# Designing a minibinder against CheW

The target is the chemotaxis protein CheW from Oceanospirillaceae.

Target sequence: MKWITFCVEDEDYCHQVSSVKEVLRYEEPVPVPGAPDFVAGIINVRGEVMVVLDTRIIMGLPPFQMTDASRIICLELPEGNFGLLVDSVSEMIDFEDSQLDQGAQPTITGSSMMIKGTYKDEKGLKIAIDVDTFVANYIEERQAALA

Starting binder sequence: NSNMEKFTKEQREGFEKFVEKLEAAKKFFEENRGKLSYDEIIEIIREEFRKAGFSEKVVKILITLLKLILAQ

Predicted starting complex, target first:
Amino acid sequence: MKWITFCVEDEDYCHQVSSVKEVLRYEEPVPVPGAPDFVAGIINVRGEVMVVLDTRIIMGLPPFQMTDASRIICLELPEGNFGLLVDSVSEMIDFEDSQLDQGAQPTITGSSMMIKGTYKDEKGLKIAIDVDTFVANYIEERQAALA
Amino acid sequence: NSNMEKFTKEQREGFEKFVEKLEAAKKFFEENRGKLSYDEIIEIIREEFRKAGFSEKVVKILITLLKLILAQ
Repeated sequence: MKWITFCVEDEDYCHQVSSVKEVLRYEEPVPVPGAPDFVAGIINVRGEVMVVLDTRIIMGLPPFQMTDASRIICLELPEGNFGLLVDSVSEMIDFEDSQLDQGAQPTITGSSMMIKGTYKDEKGLKIAIDVDTFVANYIEERQAALA
Repeated sequence: NSNMEKFTKEQREGFEKFVEKLEAAKKFFEENRGKLSYDEIIEIIREEFRKAGFSEKVVKILITLLKLILAQ
């Protein structure tokens, strides 16, 4: 299966390409009052509204700083279209889920709910993430507490 | 006098409508919690978003974003 690789705070990440719609240059999201801090805001892409998620906040990393390399990875998920705010996007790679190491967790404050595992190749270690599982689990865990 | 502003004004109005409907949905949820189930309230709100003229893709985003707001 194919994975898009990207960088956040000097760490390499990857996400399955199957849900990736496109990659956009950064544009400043419009804030949504009352949303969790990891929701950077909303943007309009060719008439469609998309929620932009701040990957740094989700992972407990230092605040995001915009550069010319900054990108928004657009995902088409069951809960709607989401954008991942990332520091840069690099190549696509091929590997199978069975090649993920789920026992070696990097020390990341924030949300282990998004991490599927790690993959290491000749270029280094990549943290595989699953955004649709993160969004669904965040809602479900809090919805159960409100019941 | 709004011809040049129509492109940006329409975008601003679209975002403002989105945020206004989301805030109204949050208020409706708070007014009806304990009277209706979570799922019943969400379904009423979903229909209200549809009646407001949002596309199904935007309705999904509004509902998910509402759930994220409520989940805090």

All structures and outcomes here are computed predictions, and none has been confirmed by experiment.

## The binder's third helix and tail

Problem: Is the starting binder improved by p.Gln72Ile, at its C-terminus?

Solution: It appears not; predicted binding worsens. Gln72 rests against target Pro36 and hydrogen-bonds to the backbone of target Gly34. Isoleucine touches target Ala35 and Pro36, but its side chain cannot hydrogen-bond, which may explain the loss. The starting binder remains the working design.

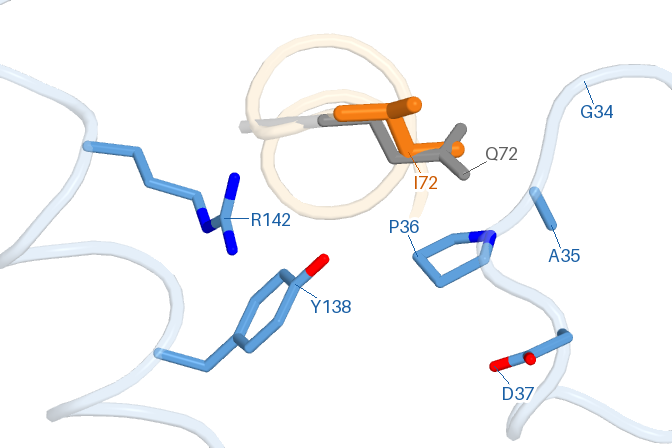
The p.Gln72Ile site, with the old side chain gray, the new one orange, and target residues, including Gly34, Ala35 and Pro36, blue. Dashes in these pictures mark polar contacts in a single prediction; the text counts only contacts that most of the models share.

Problem: Would p.Ile61Thr, in helix 3, tighten or loosen the grip on the target?

Solution: Tighten it, according to the prediction. Ile61 lies against target Gly80 and Asn81, whereas threonine touches target Val49 and hydrogen-bonds to the Asn81 backbone. A small polar side chain probably suits this backbone better than pure hydrocarbon.

Elsewhere, binder Lys57, Ile69 and Gln72 gain packing against target Glu76, Val32 and Ala35, respectively, while binder Val19 leaves target Pro33 and Gln72 loses its bond to Gly34. This mutant becomes the working design.

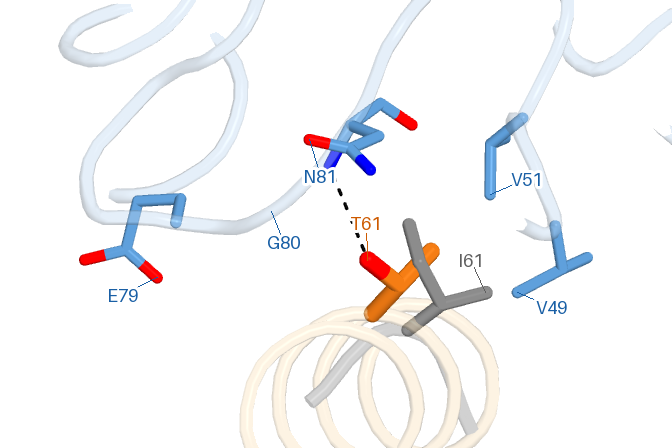
The p.Ile61Thr site with target Val49, Gly80 and Asn81.

Problem: Is binding preserved in the helix 3 mutant p.Leu68Met?

Solution: Yes, predicted binding is essentially preserved. Leu68 sits among target Pro36, Phe38, Val135, Tyr138 and Ile139. Methionine, also hydrophobic, keeps these neighbors and reaches target Phe82, to no evident advantage. Leucine stays.

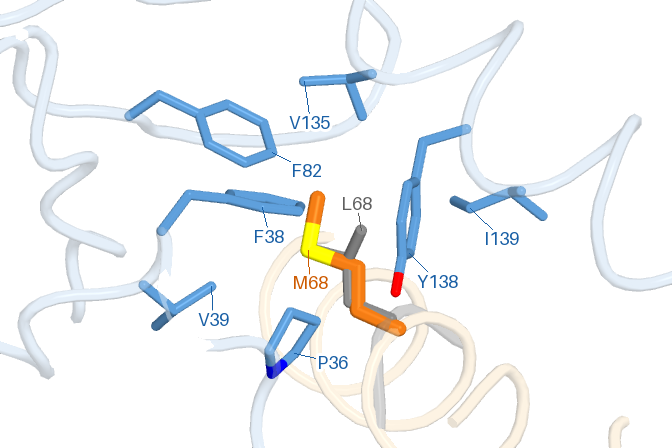
The p.Leu68Met site amid target Phe38, Phe82, Tyr138 and Ile139.

Problem: Is the binder improved by p.Leu65Trp, one helical turn earlier?

Solution: It appears not; predicted binding worsens sharply. Leu65 contacts target Val32 and Val51, and tryptophan adds target Val39 and Ile42. However, binder Val58 and Thr61 lose target Val49, and binder Ile69 loses Val32. The bulky ring probably disturbs how the helix sits, so leucine stays.

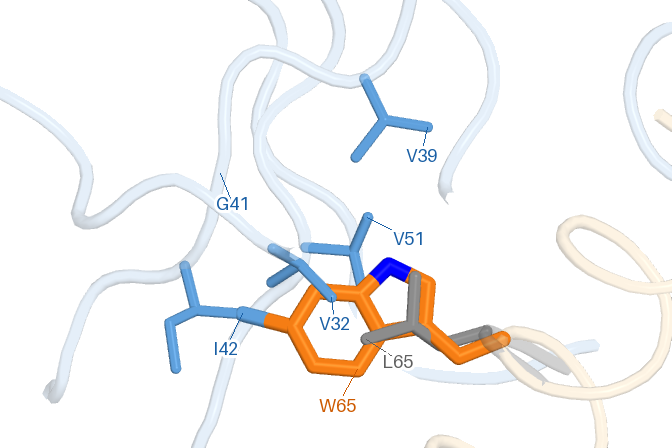
The p.Leu65Trp site with target Val32, Val39, Ile42 and Val51.

## Around the target's C-terminal helix

Problem: Would p.Phe29Tyr, in binder helix 1, tighten or loosen the grip?

Solution: Neither, the prediction suggests. Phe29 has no stable target contact, and tyrosine only grazes target Leu146. Contacts along binder helix 3 shift without apparent net benefit, and the mutation is dropped.

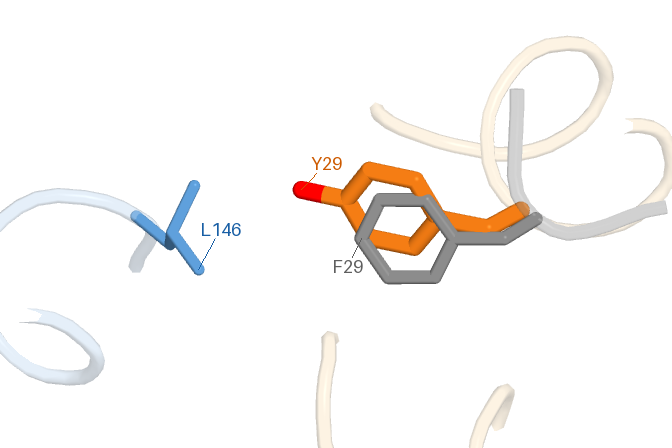
The p.Phe29Tyr site near target Leu146.

Problem: Is binding preserved in the tail mutant p.Gln72Lys?

Solution: Yes, it is expected to hold. In the working design, Gln72 touches target Ala35 and Pro36 and hydrogen-bonds to target Tyr138. Lysine keeps the packing and bonds to the Ala35 backbone instead, so one hydrogen bond may substitute for another. Glutamine is retained.

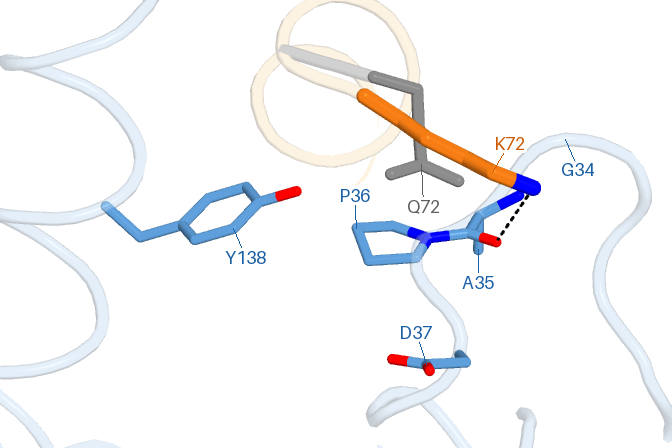
The p.Gln72Lys site with target Ala35, Pro36 and Tyr138.

Problem: Is the binder improved by p.Tyr38Thr, in helix 2?

Solution: It appears not; predicted binding hardly changes. Tyr38 leans on target Gln143 and Leu146, while threonine hydrogen-bonds to the Leu146 backbone. Binder Arg33 and Leu70 gain contacts at the target's end, but binder Thr64 and Ala71 lose some packing. These changes may cancel out, and tyrosine stays.

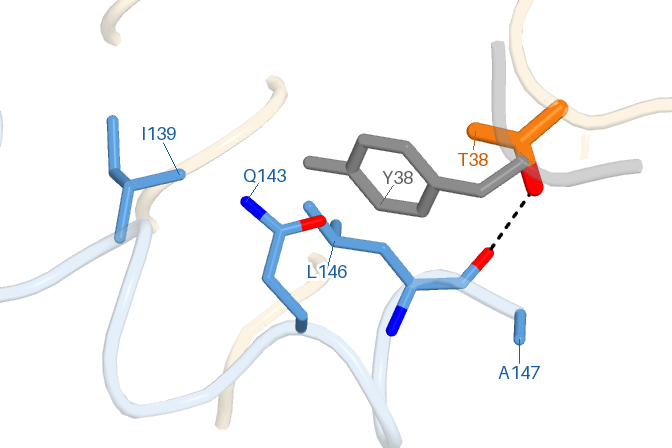
The p.Tyr38Thr site beside target Gln143 and Leu146.

## The edges of the interface

Problem: Would p.Lys6Arg, early in helix 1, tighten or loosen the grip?

Solution: Likely neither, as modelled. Lys6 only brushes target Glu28, and arginine keeps the positive charge without finding a lasting partner. The working design is unchanged.

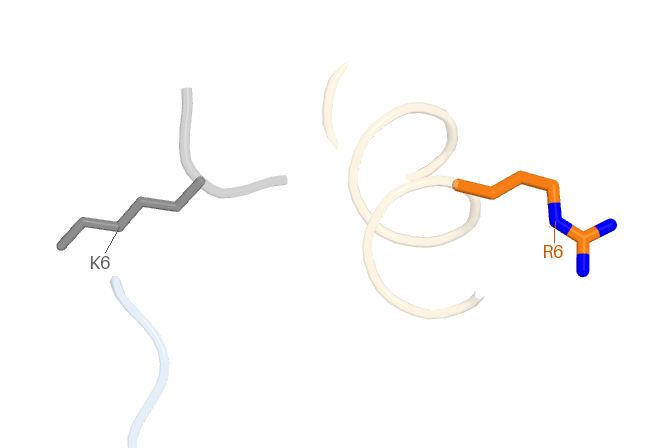
The p.Lys6Arg site, with the old binder laid onto the new pose and no target residue close enough to draw.

Problem: Is binding preserved in the helix 1 mutant p.Met4Tyr?

Solution: Yes, computed binding is about the same. Neither side chain holds a contact with the target, so the aromatic ring seems to have nothing to add. Methionine stays.

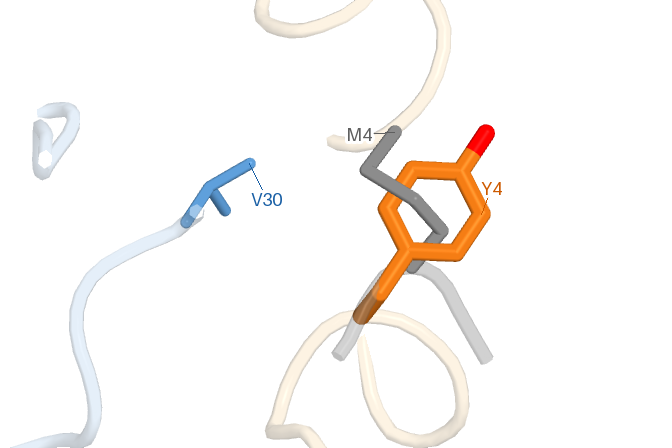
The p.Met4Tyr site with target Val30.

Problem: Is the binder improved by p.Ala71Gly, at the end of helix 3?

Solution: It appears not; the prediction stays level. Ala71 nestles against target Tyr138 and Arg142, while glycine merely skims them and target Leu146. The methyl group seems dispensable, although alanine is kept.

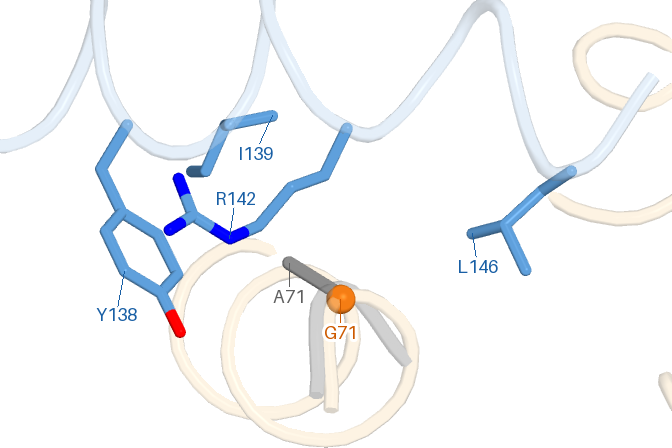
The p.Ala71Gly site with target Tyr138, Arg142 and Leu146.

Problem: Would p.Asn3Arg, in helix 1, tighten or loosen the grip?

Solution: Neither is expected. Asn3 has no regular partner, whereas arginine lies against target Glu28 and forms a salt bridge with it. Peripheral charge pairs often earn little because water competes for both partners, which may apply here. Asparagine stays.

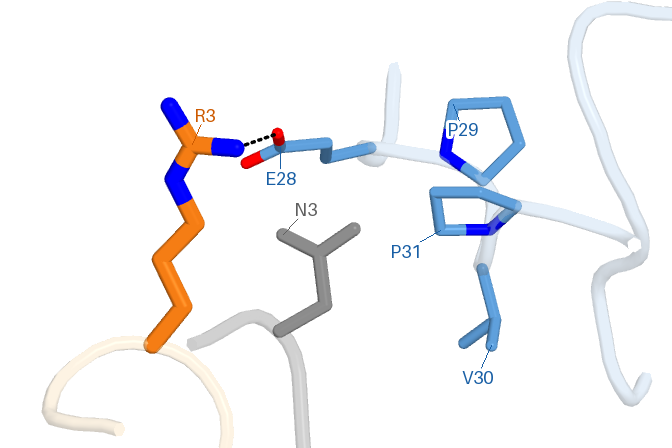
The p.Asn3Arg site near target Glu28 and Pro29.

Problem: Is binding preserved in the helix 2 mutant p.Asp39Gly?

Solution: Yes, essentially preserved in the prediction. Asp39 makes only glancing contact with target Gln143 and glycine makes none that lasts, so little seems to be at stake. Aspartate is retained.

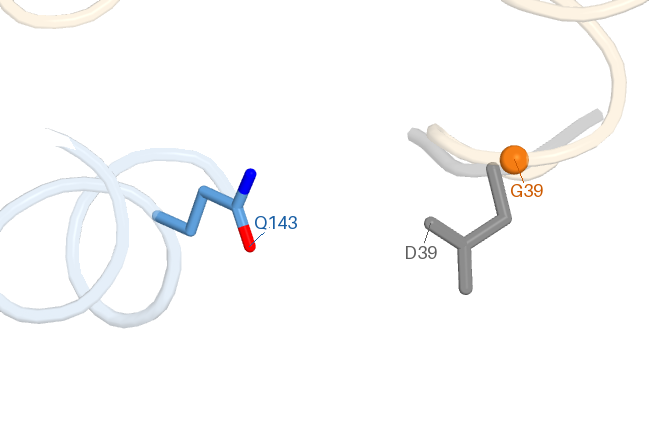
The p.Asp39Gly site near target Gln143.

Problem: Is the binder improved by p.Arg33Leu, in the loop after helix 1?

Solution: It appears not; modelled binding is much the same. Arg33 just reaches target Leu146, and leucine, though hydrophobic, does not settle against it. Arginine stays.

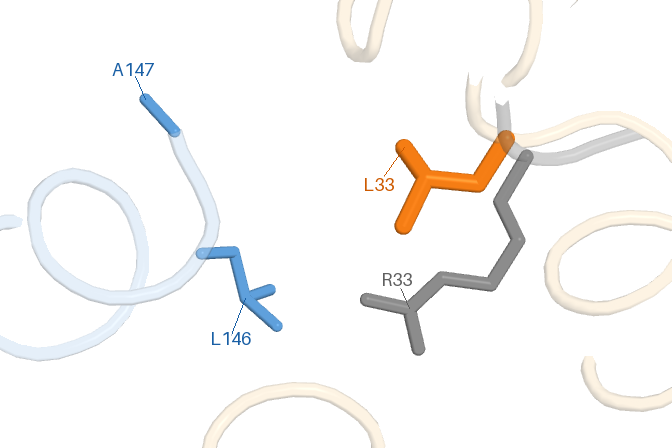
The p.Arg33Leu site with target Leu146 and Ala147.

## Helix 3 and its surroundings

Problem: Would p.Lys60Pro, in helix 3, tighten or loosen the grip?

Solution: Neither, by prediction. Lys60 rests on target Glu79, while proline only grazes the target loop from Pro78 to Gly80. Binder Ser55 gains a hydrogen bond to target Glu48, but binder Val58, Thr61 and Ile69 lose the same packing as in p.Leu65Trp. Those losses alone therefore cannot explain the tryptophan result. Lysine stays.

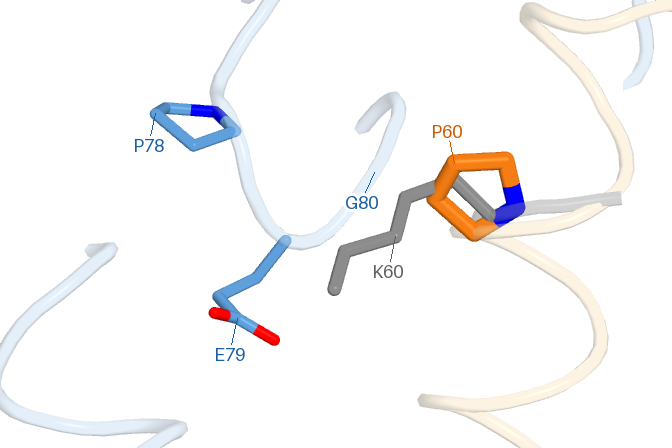
The p.Lys60Pro site beside target Pro78, Glu79 and Gly80.

Problem: Is binding preserved in the helix 3 mutant p.Leu68Arg?

Solution: No, predicted binding is greatly reduced. Arginine keeps target Phe38 and Tyr138 and reaches Phe134, but gives up leucine's contacts with target Pro36, Val135 and Ile139. Since methionine is tolerated here, the likely cost is placing a charge in a hydrophobic pocket. Leucine stays.

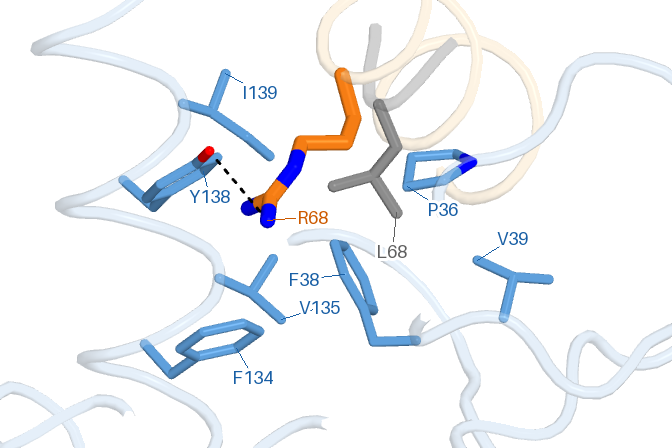
The p.Leu68Arg site amid target Phe38, Phe134, Val135 and Tyr138.

Problem: Is the binder improved by p.Gln72Glu, in the tail?

Solution: It appears not; computed binding barely moves. Glutamate loses target Ala35 but keeps target Pro36 and the hydrogen bond to target Tyr138. With either charge tolerated and isoleucine disfavored in the starting binder, hydrogen bonding seems to be what matters. Glutamine stays.

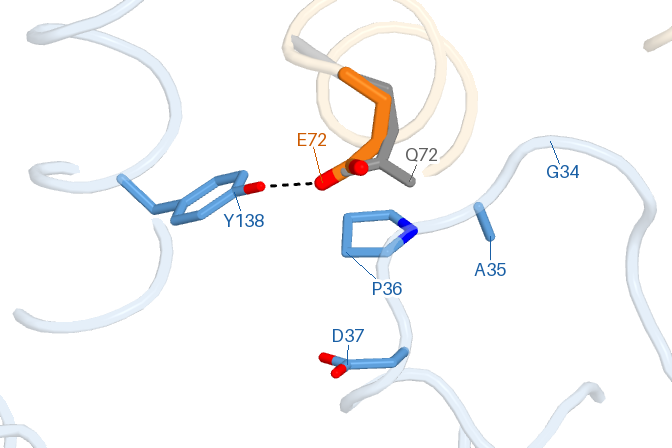
The p.Gln72Glu site with target Ala35, Pro36 and Tyr138.

## Contacts from helices 1 and 2

Problem: Would p.Tyr38Ser, in helix 2, tighten or loosen the grip?

Solution: Likely neither, as computed. Like threonine, serine exchanges tyrosine's packing against target Gln143 and Leu146 for a hydrogen bond to the Leu146 backbone. The trade again looks even, and tyrosine is kept.

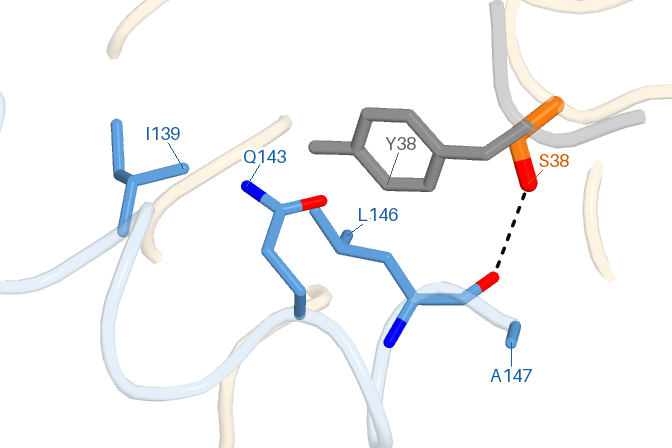
The p.Tyr38Ser site beside target Gln143 and Leu146.

Problem: Is binding preserved in the helix 1 mutant p.Phe15Leu?

Solution: Preserved and improved, the prediction says. Both side chains contact target Val30, Ile42, Ile43 and Asn44, so the contacts do not explain the gain. The smaller leucine may simply fit this patch more comfortably than a rigid ring. This mutant becomes the working design.

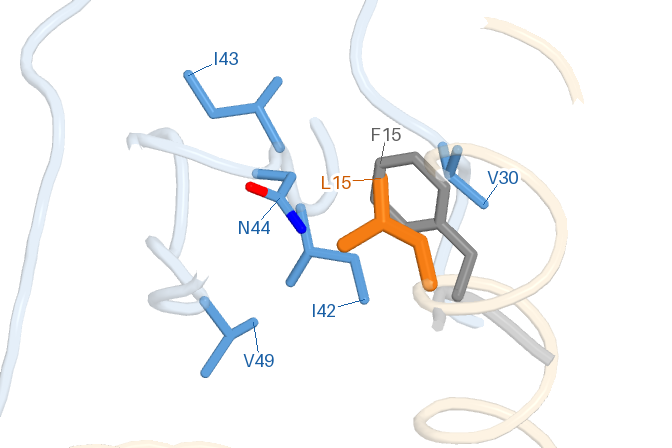
The p.Phe15Leu site with target Val30, Ile42, Ile43 and Asn44.

## What CheW wants from a binder

The best design overall carries p.Ile61Thr and p.Phe15Leu, and is predicted to bind far better than the starting binder.

Final sequence: NSNMEKFTKEQREGLEKFVEKLEAAKKFFEENRGKLSYDEIIEIIREEFRKAGFSEKVVKTLITLLKLILAQ

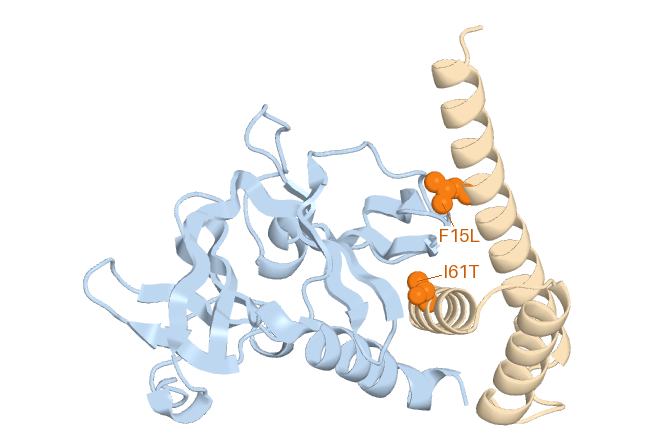
The final complex, with the target pale blue, the binder pale orange, and binder Leu15 and Thr61 as orange spheres.

The predictions favor an interface carried by binder helix 3, with support from helix 1 and medium-sized hydrophobic side chains at its center. Binder position 68 suits leucine or methionine in the pocket lined by target Phe38, Tyr138 and Ile139. Leucine is preferred to the aromatic alternative both at position 65, against target Val32 and Val51, and at position 15, against target Val30 and Ile42.

Beside this core, they favor threonine at binder position 61, bonding to the backbone of target Asn81, and a hydrogen-bonding side chain at position 72. Position 38 accepts either tyrosine or a small hydroxyl-bearing residue, and the peripheral mutations tried bring no predicted gain, even with a new salt bridge. The predictions argue against a purely hydrophobic side chain at 72 and, most strongly, against a bulky ring at 65 or a positive charge at 68.